Substitutions in a minibinder against a JAB domain-containing protein

An arginine stood out at the binding site, a long, charged side chain on a helix otherwise rich in hydrophobic residues. The target was a JAB domain-containing protein from a Planctomycetota bacterium, possibly one domain of a larger chain, and the binder had 86 residues. All structures, and all verdicts on whether a substitution helped, hurt or left binding alone, were computed rather than measured.

Target sequence: MTSASAVAEHYRTLQKYDREHLVRLDLDNANRLIGEETVAIGTANMALMSPREIFMGALLNGAVRIIILHNHPGGNPEPSREDVEVWKRLKDAGEILHVPLLDFMIIGDHGRYACVDENTLEVRE

Starting binder sequence: RPNYPPVERVDMSDPVEREAMERFAAFWIFEGVKVDVEGFLAGLGRARGEEEIGAVLKEFLPDVDLSPEELYEAVNARLAHMKRQQ

Computed backbone of the complex, before any changes:
């Protein structure tokens, strides 16, 4: 079973990067990881992020669902306003295309992470 | 990337395939592309083979920075995805 904590532990090394990264994880019908692609690096590139590139890449890789991973080099996994805006746009695009965004996760330091969702922004360990 | 079997036609009488293409058009509209949806669906229903399908895609999605071949591959993947959701 794939869980948020298992994903966060597997991708702990994202906290080592000195810039912000946005990574798309591609999942099949069984929620097995079938692809991984860095889709944005740096704050300016995050603001210019294009759902068209994310979802066309996901389709071409055969993804049924995707997860987005993001890191905060400062270590605090709490989502910024910009992170929430990116999440909302990707969630809406995924609903339209029927390639759902399963989770949007922010990796911080010391194994901390947050999962962004419509009703709750929770920091976890 | 998976190698999907080539699509020879989009079957507009199949509600699954029709919905797949409707959502594909809606995605591009959401992304700010002007899409003549009626023409797009009609053109896809008439096209046969990769070259014709790619040409229809490029005709109706001219502002998308993808080649006809890339658009065809996306349609091929889209149809496979929607059928897997059955």
């Amino acid at each position: 079973m794939t869980s948020a904590s298992a994903v966060a532990e597997h991708y702990r090394t994202l906290q080592k990067y000195d810039r912000e990264h946005l990574v798309r994880l591609d999942l099949d019908n069984a929620n097995r990881l079938i692809g991984e692609e860095t889709v944005a690096i740096g704050t300016a590139n995050m603001a210019l992020m294009s759902p068209r590139e994310i979802f066309m890449g996901a389709l071409l890789n055969g993804a049924v669902r995707i997860i987005i991973l993001h890191n905060h080099p400062g270590g605090n996994p709490e989502p910024s306003r910009e992170d929430v805006e990116v999440w909302k746009r990707l969630k809406d695009a995924g609903e339209i295309l029927h390639v759902p965004l399963l989770d949007f996760m922010i990796i911080g330091d010391h194994g901390r992470y947050a999962c962004v969702d419509e009703n709750t922004l929770e920091v976890r360990e | 990337r998976p190698n999907y079997p080539p699509v020879e036609r989009v079957d507009m009488s199949d509600p699954v395939e029709r919905e797949a293409m409707e959502r594909f058009a809606a995605f591009w509209i959401f992304e700010g592309v002007k899409v003549d949806v009626e023409g797009f669906l009609a053109g896809l229903g008439r096209a046969r083979g990769e070259e014709e399908i790619g040409a229809v895609l490029k005709e109706f999605l001219p502002d998308v920075d993808l080649s006809p071949e890339e658009l065809y591959e996306a349609v091929n993947a889209r149809l496979a995805h929607m059928k897997r959701q059955q």

The binder's first helix lay against that arginine, target Arg52, and a neighboring target helix bearing Ala93, Ile96 and Leu97. Its fourth helix met target Leu59, Leu97 and His98, and its N-terminal loop reached target Leu60 to Gly62. Each mutant was made from, and compared with, the best design so far, called the working design. Substitutions were always in the binder.

1. Phenylalanine went in place of Arg23 and lysine in place of Glu31, both in the first helix. Arg23 had hydrogen-bonded to the backbone of target Glu95 and Ile96, and Glu31 had formed salt bridges with target Arg52 and Arg89. The mutant came out far behind in the prediction. No reliable bound arrangement emerged. Lysine facing the arginines may have been repelled, though its effect could not be separated from that of phenylalanine.

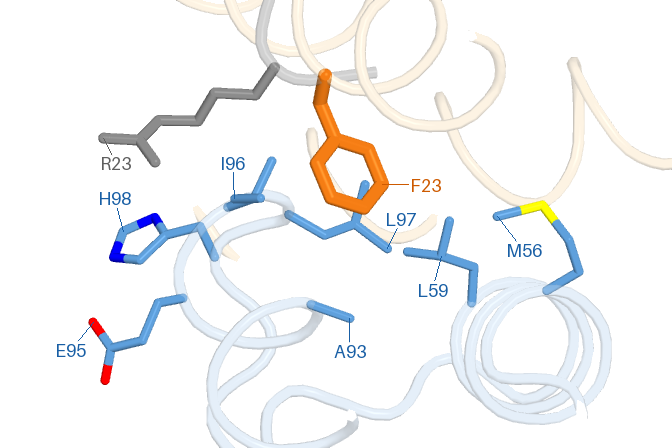
Phenylalanine in place of Arg23, laid onto the earlier design's pose near target Glu95 to His98, with the old side chain gray, the new one orange and target residues blue. Only one of the repeated predictions is pictured each time, with dashes for its possible hydrogen bonds; the text counts only contacts that most of the models share.

2. This mutant carried tryptophan in place of Phe27 and leucine in place of Phe30. Phe27 had nestled among target Pro51, Arg52, Phe55, Met56, Ala93 and Leu97, while Phe30 covered Arg89, Asp92, Ala93 and Ile96. Predicted affinity was much lower. The binder could not be placed with confidence. Enlarging one side chain while shrinking its neighbor may have spoiled a close fit.

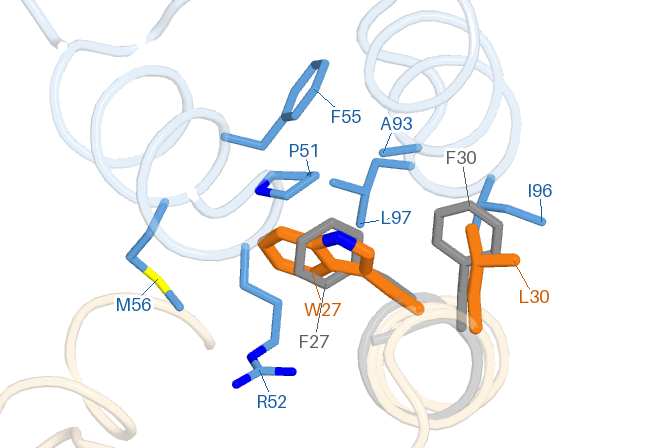
Tryptophan in place of Phe27 and leucine in place of Phe30, with target Pro51, Arg52, Met56, Ala93 and Leu97.

3. Tyrosine was put in place of Arg1, which had rested on target Leu60, and histidine in place of Gln85, a fourth-helix residue that only grazed target Asn29, Val64 and His98. The pair was predicted to weaken binding greatly. Tyr1 found no lasting partner, His85 settled against target Asn29 and Val64, and binder Phe30 left target Arg89. These modest shifts did not explain so large a drop.

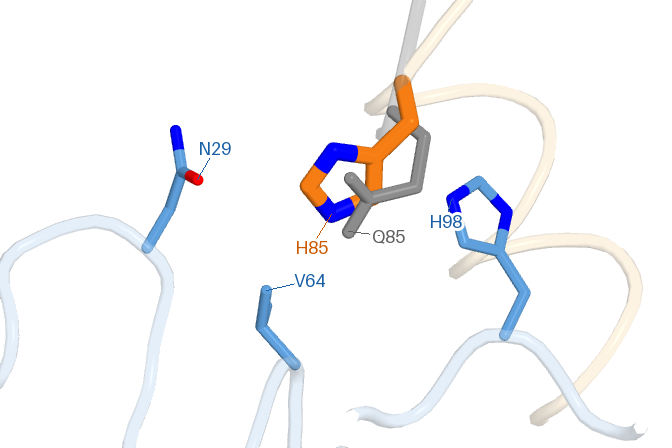
Histidine in place of Gln85, with target Asn29, Val64 and His98.

4. Leucine in place of Phe30 was paired with glutamate in place of Arg84. Phe30 had spanned target Arg89 to Ile96, and Arg84, in the fourth helix, had hydrogen-bonded to the backbone of target Gly62. The mutant underperformed badly in silico. Leu30 reached only Ala93 and Ile96, Glu84 merely brushed target Asn29, and binder Glu31 lost its salt bridge to target Arg52. Leucine was perhaps too small for this broad patch, although glutamate, which cannot donate a hydrogen bond to a backbone carbonyl, may have contributed.

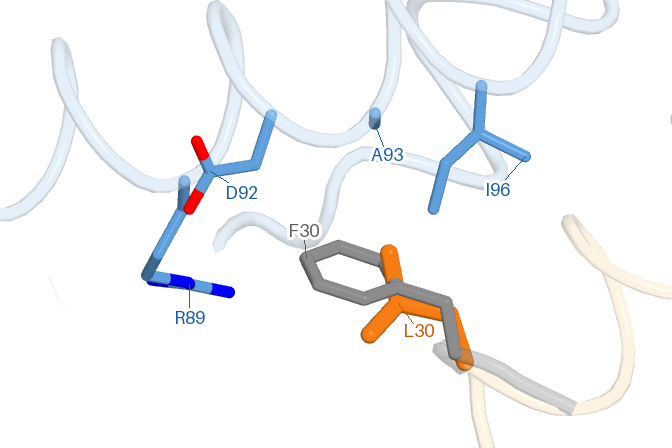
Leucine in place of Phe30, with target Arg89, Asp92, Ala93 and Ile96.

5. Methionine went in place of Glu31, the partner of target Arg52 and Arg89, and phenylalanine in place of Ala74, which had scarcely reached target Met56, Leu59 and Leu60 from the fourth helix. This combination was expected to enhance affinity, and it became the working design. Met31 lay against target Pro51 and Phe74 against Met56 and Leu59. Binder Tyr4 gained contacts with target Leu59 and Leu60, while binder Phe24 and Phe27 let go of Met56. Covering more nonpolar surface probably outweighed the lost salt bridges, but neither substitution was tested alone.

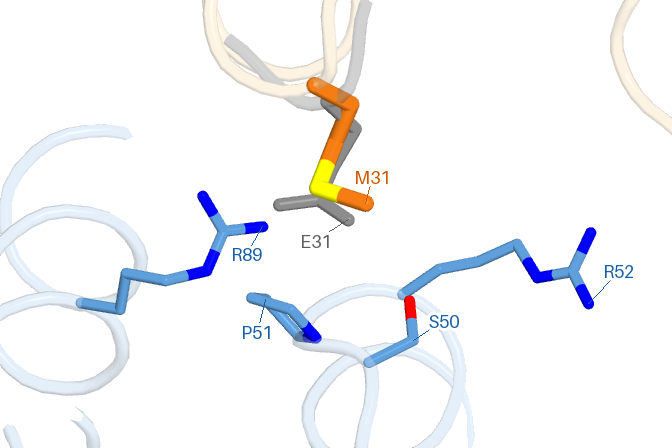
Methionine in place of Glu31, with target Ser50, Pro51, Arg52 and Arg89.

6. Tyrosines were introduced in place of Ala77 and His81 in the fourth helix. Ala77 had sat against target Leu59 and Leu60. His81 had touched Leu59, Val64, His98 and Val99 and hydrogen-bonded to the His98 backbone. The prediction put this mutant far behind. Tyr77 hardly met Leu59, Tyr81 kept only Val64, and binder Tyr4 lost its hold on target Leu59, Leu60 and Gly62. The larger rings probably did not fit where the helix ran close to the target.

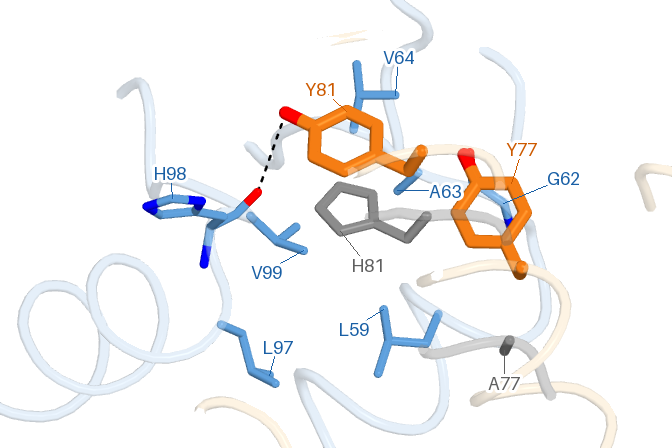
Tyrosines in place of Ala77 and His81, with target Leu59, Val64, His98 and Val99.

7. The substitutions were asparagine in place of Pro2 and isoleucine in place of Arg23. Pro2 had leaned on target Asn61 and Gly62, and Arg23 had hydrogen-bonded to target His98 and the backbone of Glu95 and Ile96. Predicted affinity fell sharply. Asn2 only skimmed target Leu60, Ile23 touched Leu97 without hydrogen bonding, and binder Phe30 left target Arg89. Loosening two separate edges of the interface together may have been the cost.

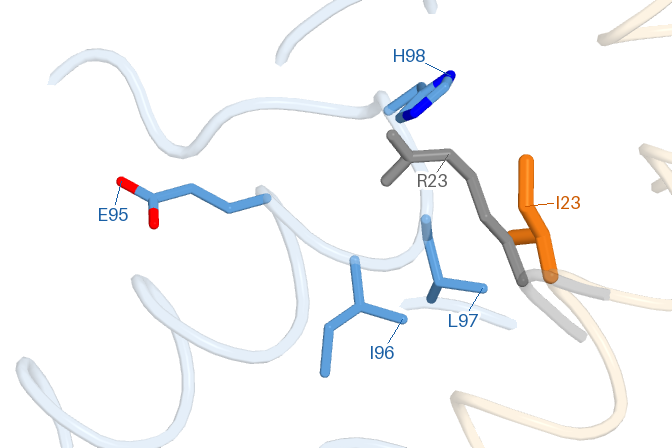
Isoleucine in place of Arg23, with target Glu95, Ile96, Leu97 and His98.

8. The same positions received leucine in place of Pro2, beside target Asn61 and Gly62, and phenylalanine in place of Arg23, the hydrogen-bond donor near Glu95 to His98. In silico the mutant underperformed by a wide margin. Leu2 traded proline's contacts for a backbone hydrogen bond with target Leu60, and Phe23 touched only His98. Binder His81 lost its packing against target Val64 and His98, suggesting that the disturbance had spread to the fourth helix.

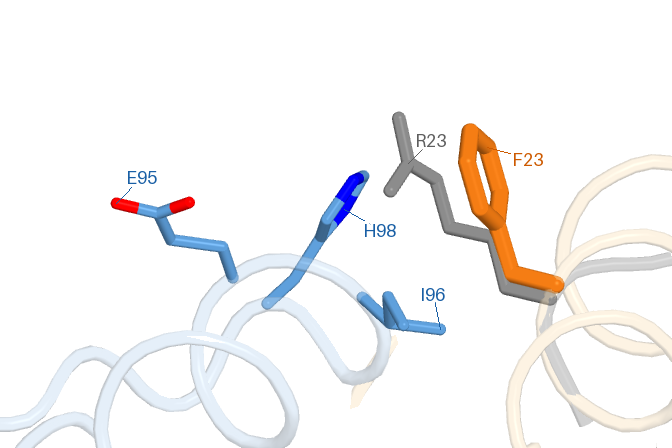
Phenylalanine in place of Arg23, with target Glu95, Ile96 and His98.

9. Glutamine went in place of binder Glu50, in the third helix and without stable target contact, and phenylalanine in place of Arg78, which had touched target Leu97 and hydrogen-bonded to its backbone. The mutant came out ahead in the prediction and became the working design. Gln50 likewise had no steady partner, while Phe78 bridged target Leu59 and Leu97. A nonpolar ring between the leucines was the likelier source of the gain, though it was not isolated.

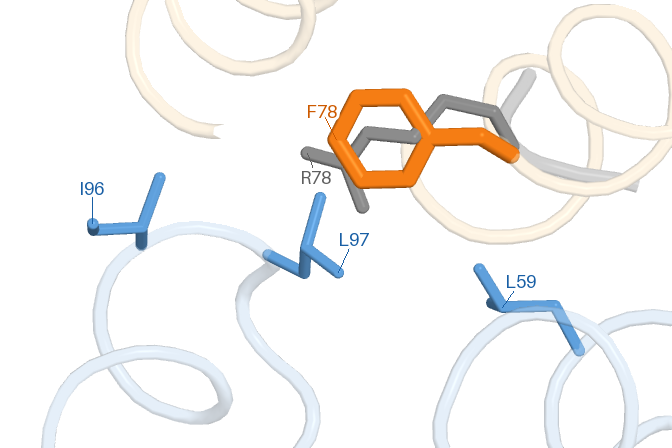
Phenylalanine in place of Arg78, with target Leu59, Ile96 and Leu97.

10. Phenylalanine in place of Tyr4 accompanied tryptophan in place of Phe30. Tyr4 had touched target Leu60 and hydrogen-bonded to the backbone of Leu59 and Gly62, and Phe30 had covered Arg89, Asp92, Ala93 and Ile96. Predicted affinity was essentially unchanged, so the working design stayed. Phe4 kept only the Leu60 contact, while Trp30 retained the whole patch and added target Pro51. Position 30 apparently had room for a larger ring, and the tyrosine hydroxyl seemed dispensable in this pairing.

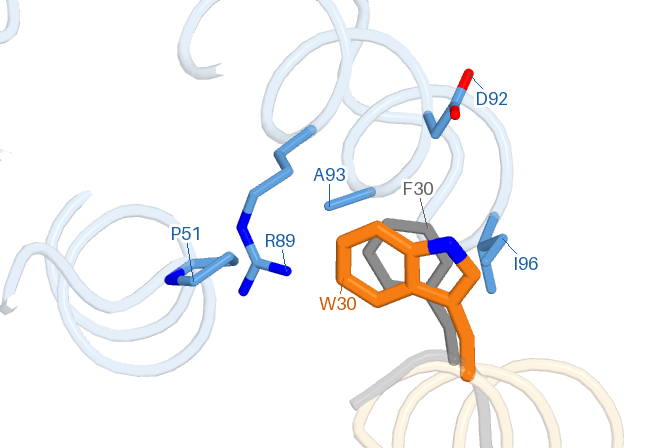
Tryptophan in place of Phe30, with target Pro51, Arg89, Asp92, Ala93 and Ile96.

11. Two loop positions took tyrosine in place of Pro2 and valine in place of Asp65. Pro2 had contacted target Asn61 and Gly62, and the backbone of Asp65 had hydrogen-bonded to target Arg52. The mutant drew level in the prediction and was not kept. Both new residues preserved those contacts. A bond made through the backbone presumably had little need of the aspartate side chain.

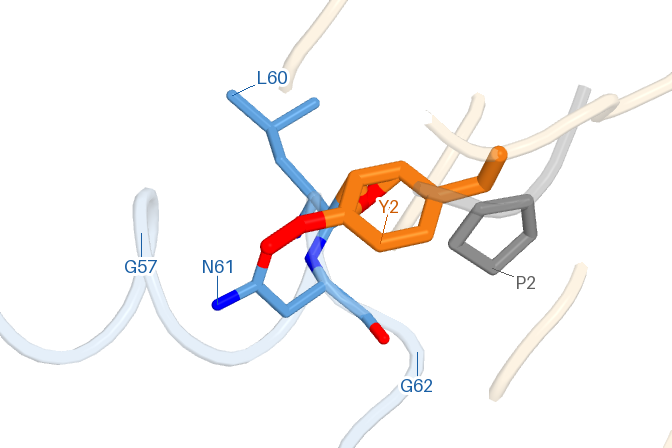
Tyrosine in place of Pro2, with target Gly57, Leu60, Asn61 and Gly62.

12. Phenylalanine in place of Tyr4, which had bonded to the backbone of target Leu59 and Gly62, was combined with arginine in place of Phe27, which had sat among target Pro51, Arg52, Ala93 and Leu97. These substitutions were expected to reduce affinity severely. Phe4 touched Leu59 and Leu60, Arg27 kept only Pro51 and Leu97, and binder Phe30 lost target Ala93. Since Phe4 had been tolerated in mutant 10, suspicion fell on Arg27, a positive charge in a mostly nonpolar pocket beside Arg52.

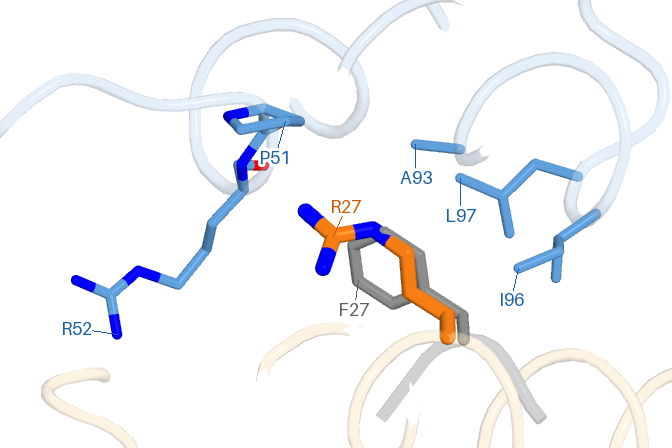
Arginine in place of Phe27, with target Pro51, Arg52, Ala93, Ile96 and Leu97.

13. Aspartate went in place of Leu66, a loop residue resting on target Arg52, and tyrosine in place of Phe78, between target Leu59 and Leu97. The pair performed about as well in silico as the working design, which was retained. Asp66 formed a salt bridge with Arg52, and Tyr78 kept the leucine contacts while hydrogen-bonding to the Leu97 backbone. Binder Asp65 lost its bond to Arg52. The new polar interactions may only have repaid that loss and the cost of shedding water.

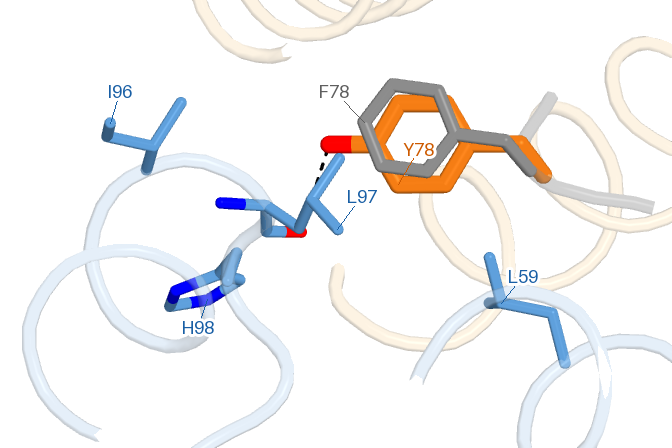
Tyrosine in place of Phe78, with target Leu59, Ile96, Leu97 and His98.

14. The fourth helix received phenylalanine in place of Met82, which had touched target His98, and glycine in place of Arg84, by then only grazing target Gly62 and Ala63. No real change in binding was predicted, and neither was carried forward. Phe82 still met His98, Gly84 made no stable contact, and binder Gln85 gained a hydrogen bond to target Asn29. Arg84 seemed to contribute little in this background.

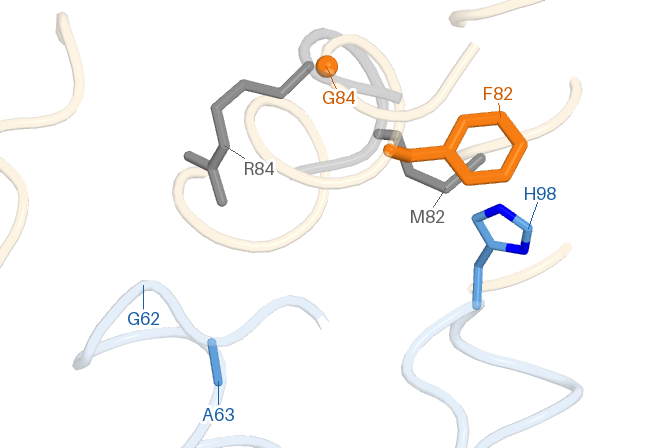
Phenylalanine in place of Met82 and glycine in place of Arg84, with target Gly62, Ala63 and His98.

15. Phenylalanine was put in place of Arg1, next to target Leu60, and lysine in place of Arg84, at the fringe of target Gly62 and Ala63. Predicted affinity held about steady, leaving the working design as it was. Phe1 had no lasting contact and Lys84 just brushed Gly62. Losing Arg1's contact was thus apparently tolerable, which cast some suspicion on His85 in mutant 3, although the ring and the background differed.

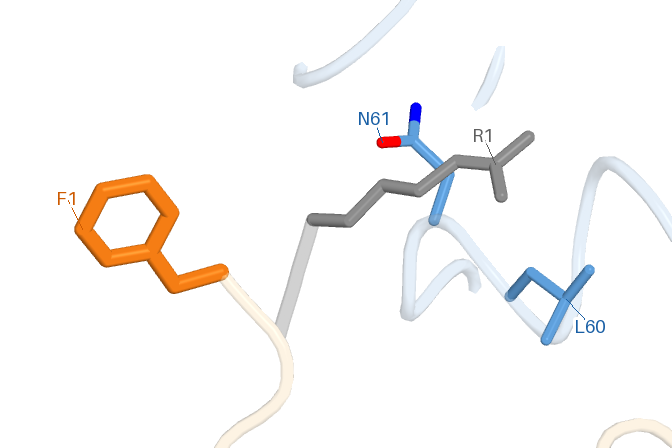
Phenylalanine in place of Arg1, with target Leu60 and Asn61.

16. Histidine went in place of Pro2, against target Asn61 and Gly62, and leucine in place of Arg23, which had hydrogen-bonded to the backbone of target Glu95 and Ile96. The mutant came out roughly even in the prediction and was not adopted. His2 kept proline's contacts and added a backbone hydrogen bond with target Leu60, while Leu23 lay against His98. Arg23's hydrogen bonds were therefore not essential here. The losses in mutants 7 and 8 may have reflected the particular replacements, the earlier background or position 2 leaving Asn61 and Gly62.

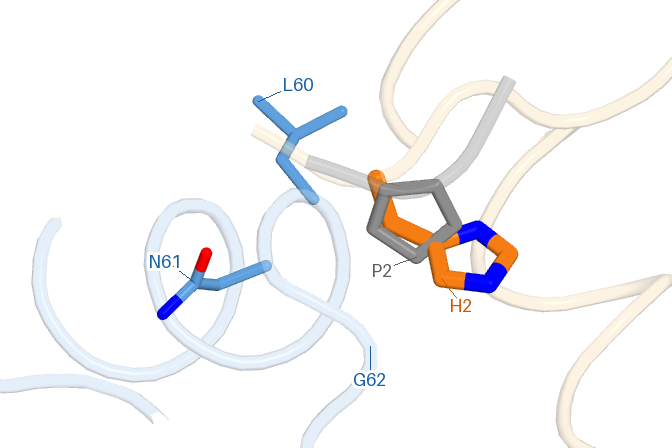
Histidine in place of Pro2, with target Leu60, Asn61 and Gly62.

The best design overall was mutant 9, carrying methionine in place of Glu31, glutamine in place of Glu50, and phenylalanines in place of Ala74 and Arg78. It far outperformed the starting binder in silico, and its interface was modelled with confidence.

Final binder sequence: RPNYPPVERVDMSDPVEREAMERFAAFWIFMGVKVDVEGFLAGLGRARGQEEIGAVLKEFLPDVDLSPEELYEFVNAFLAHMKRQQ

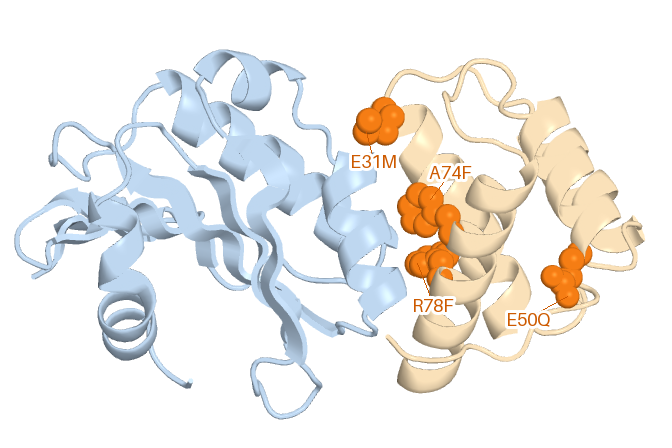
The whole final complex, with the target pale blue, the binder pale orange and the side chains that differ from the start as orange spheres.

For this target, the predictions favored nonpolar coverage from two binder helices, though paired substitutions made each single assignment an inference. In the first helix, they favored phenylalanine at 27 among target Pro51, Arg52, Ala93 and Leu97, a large aromatic ring at 30 over Arg89 to Ile96, and methionine at 31 against Pro51. In the fourth, they favored phenylalanine at 74 on target Met56 and Leu59, phenylalanine or tyrosine at 78 between Leu59 and Leu97, a small residue at 77, and histidine at 81 bonded to the His98 backbone. At the edges, binder position 2 tolerated rings that stayed on target Asn61 and Gly62, and position 23 accepted arginine or leucine.

The predictions argued against combinations containing arginine or tryptophan at binder position 27, leucine at 30, lysine at 31, phenylalanine or isoleucine at 23, histidine at 85, or tyrosines at 77 and 81 together. Prominent as target Arg52 was, a salt bridge to it brought no evident advantage, and the best predicted binder met it with hydrophobic side chains and a backbone hydrogen bond.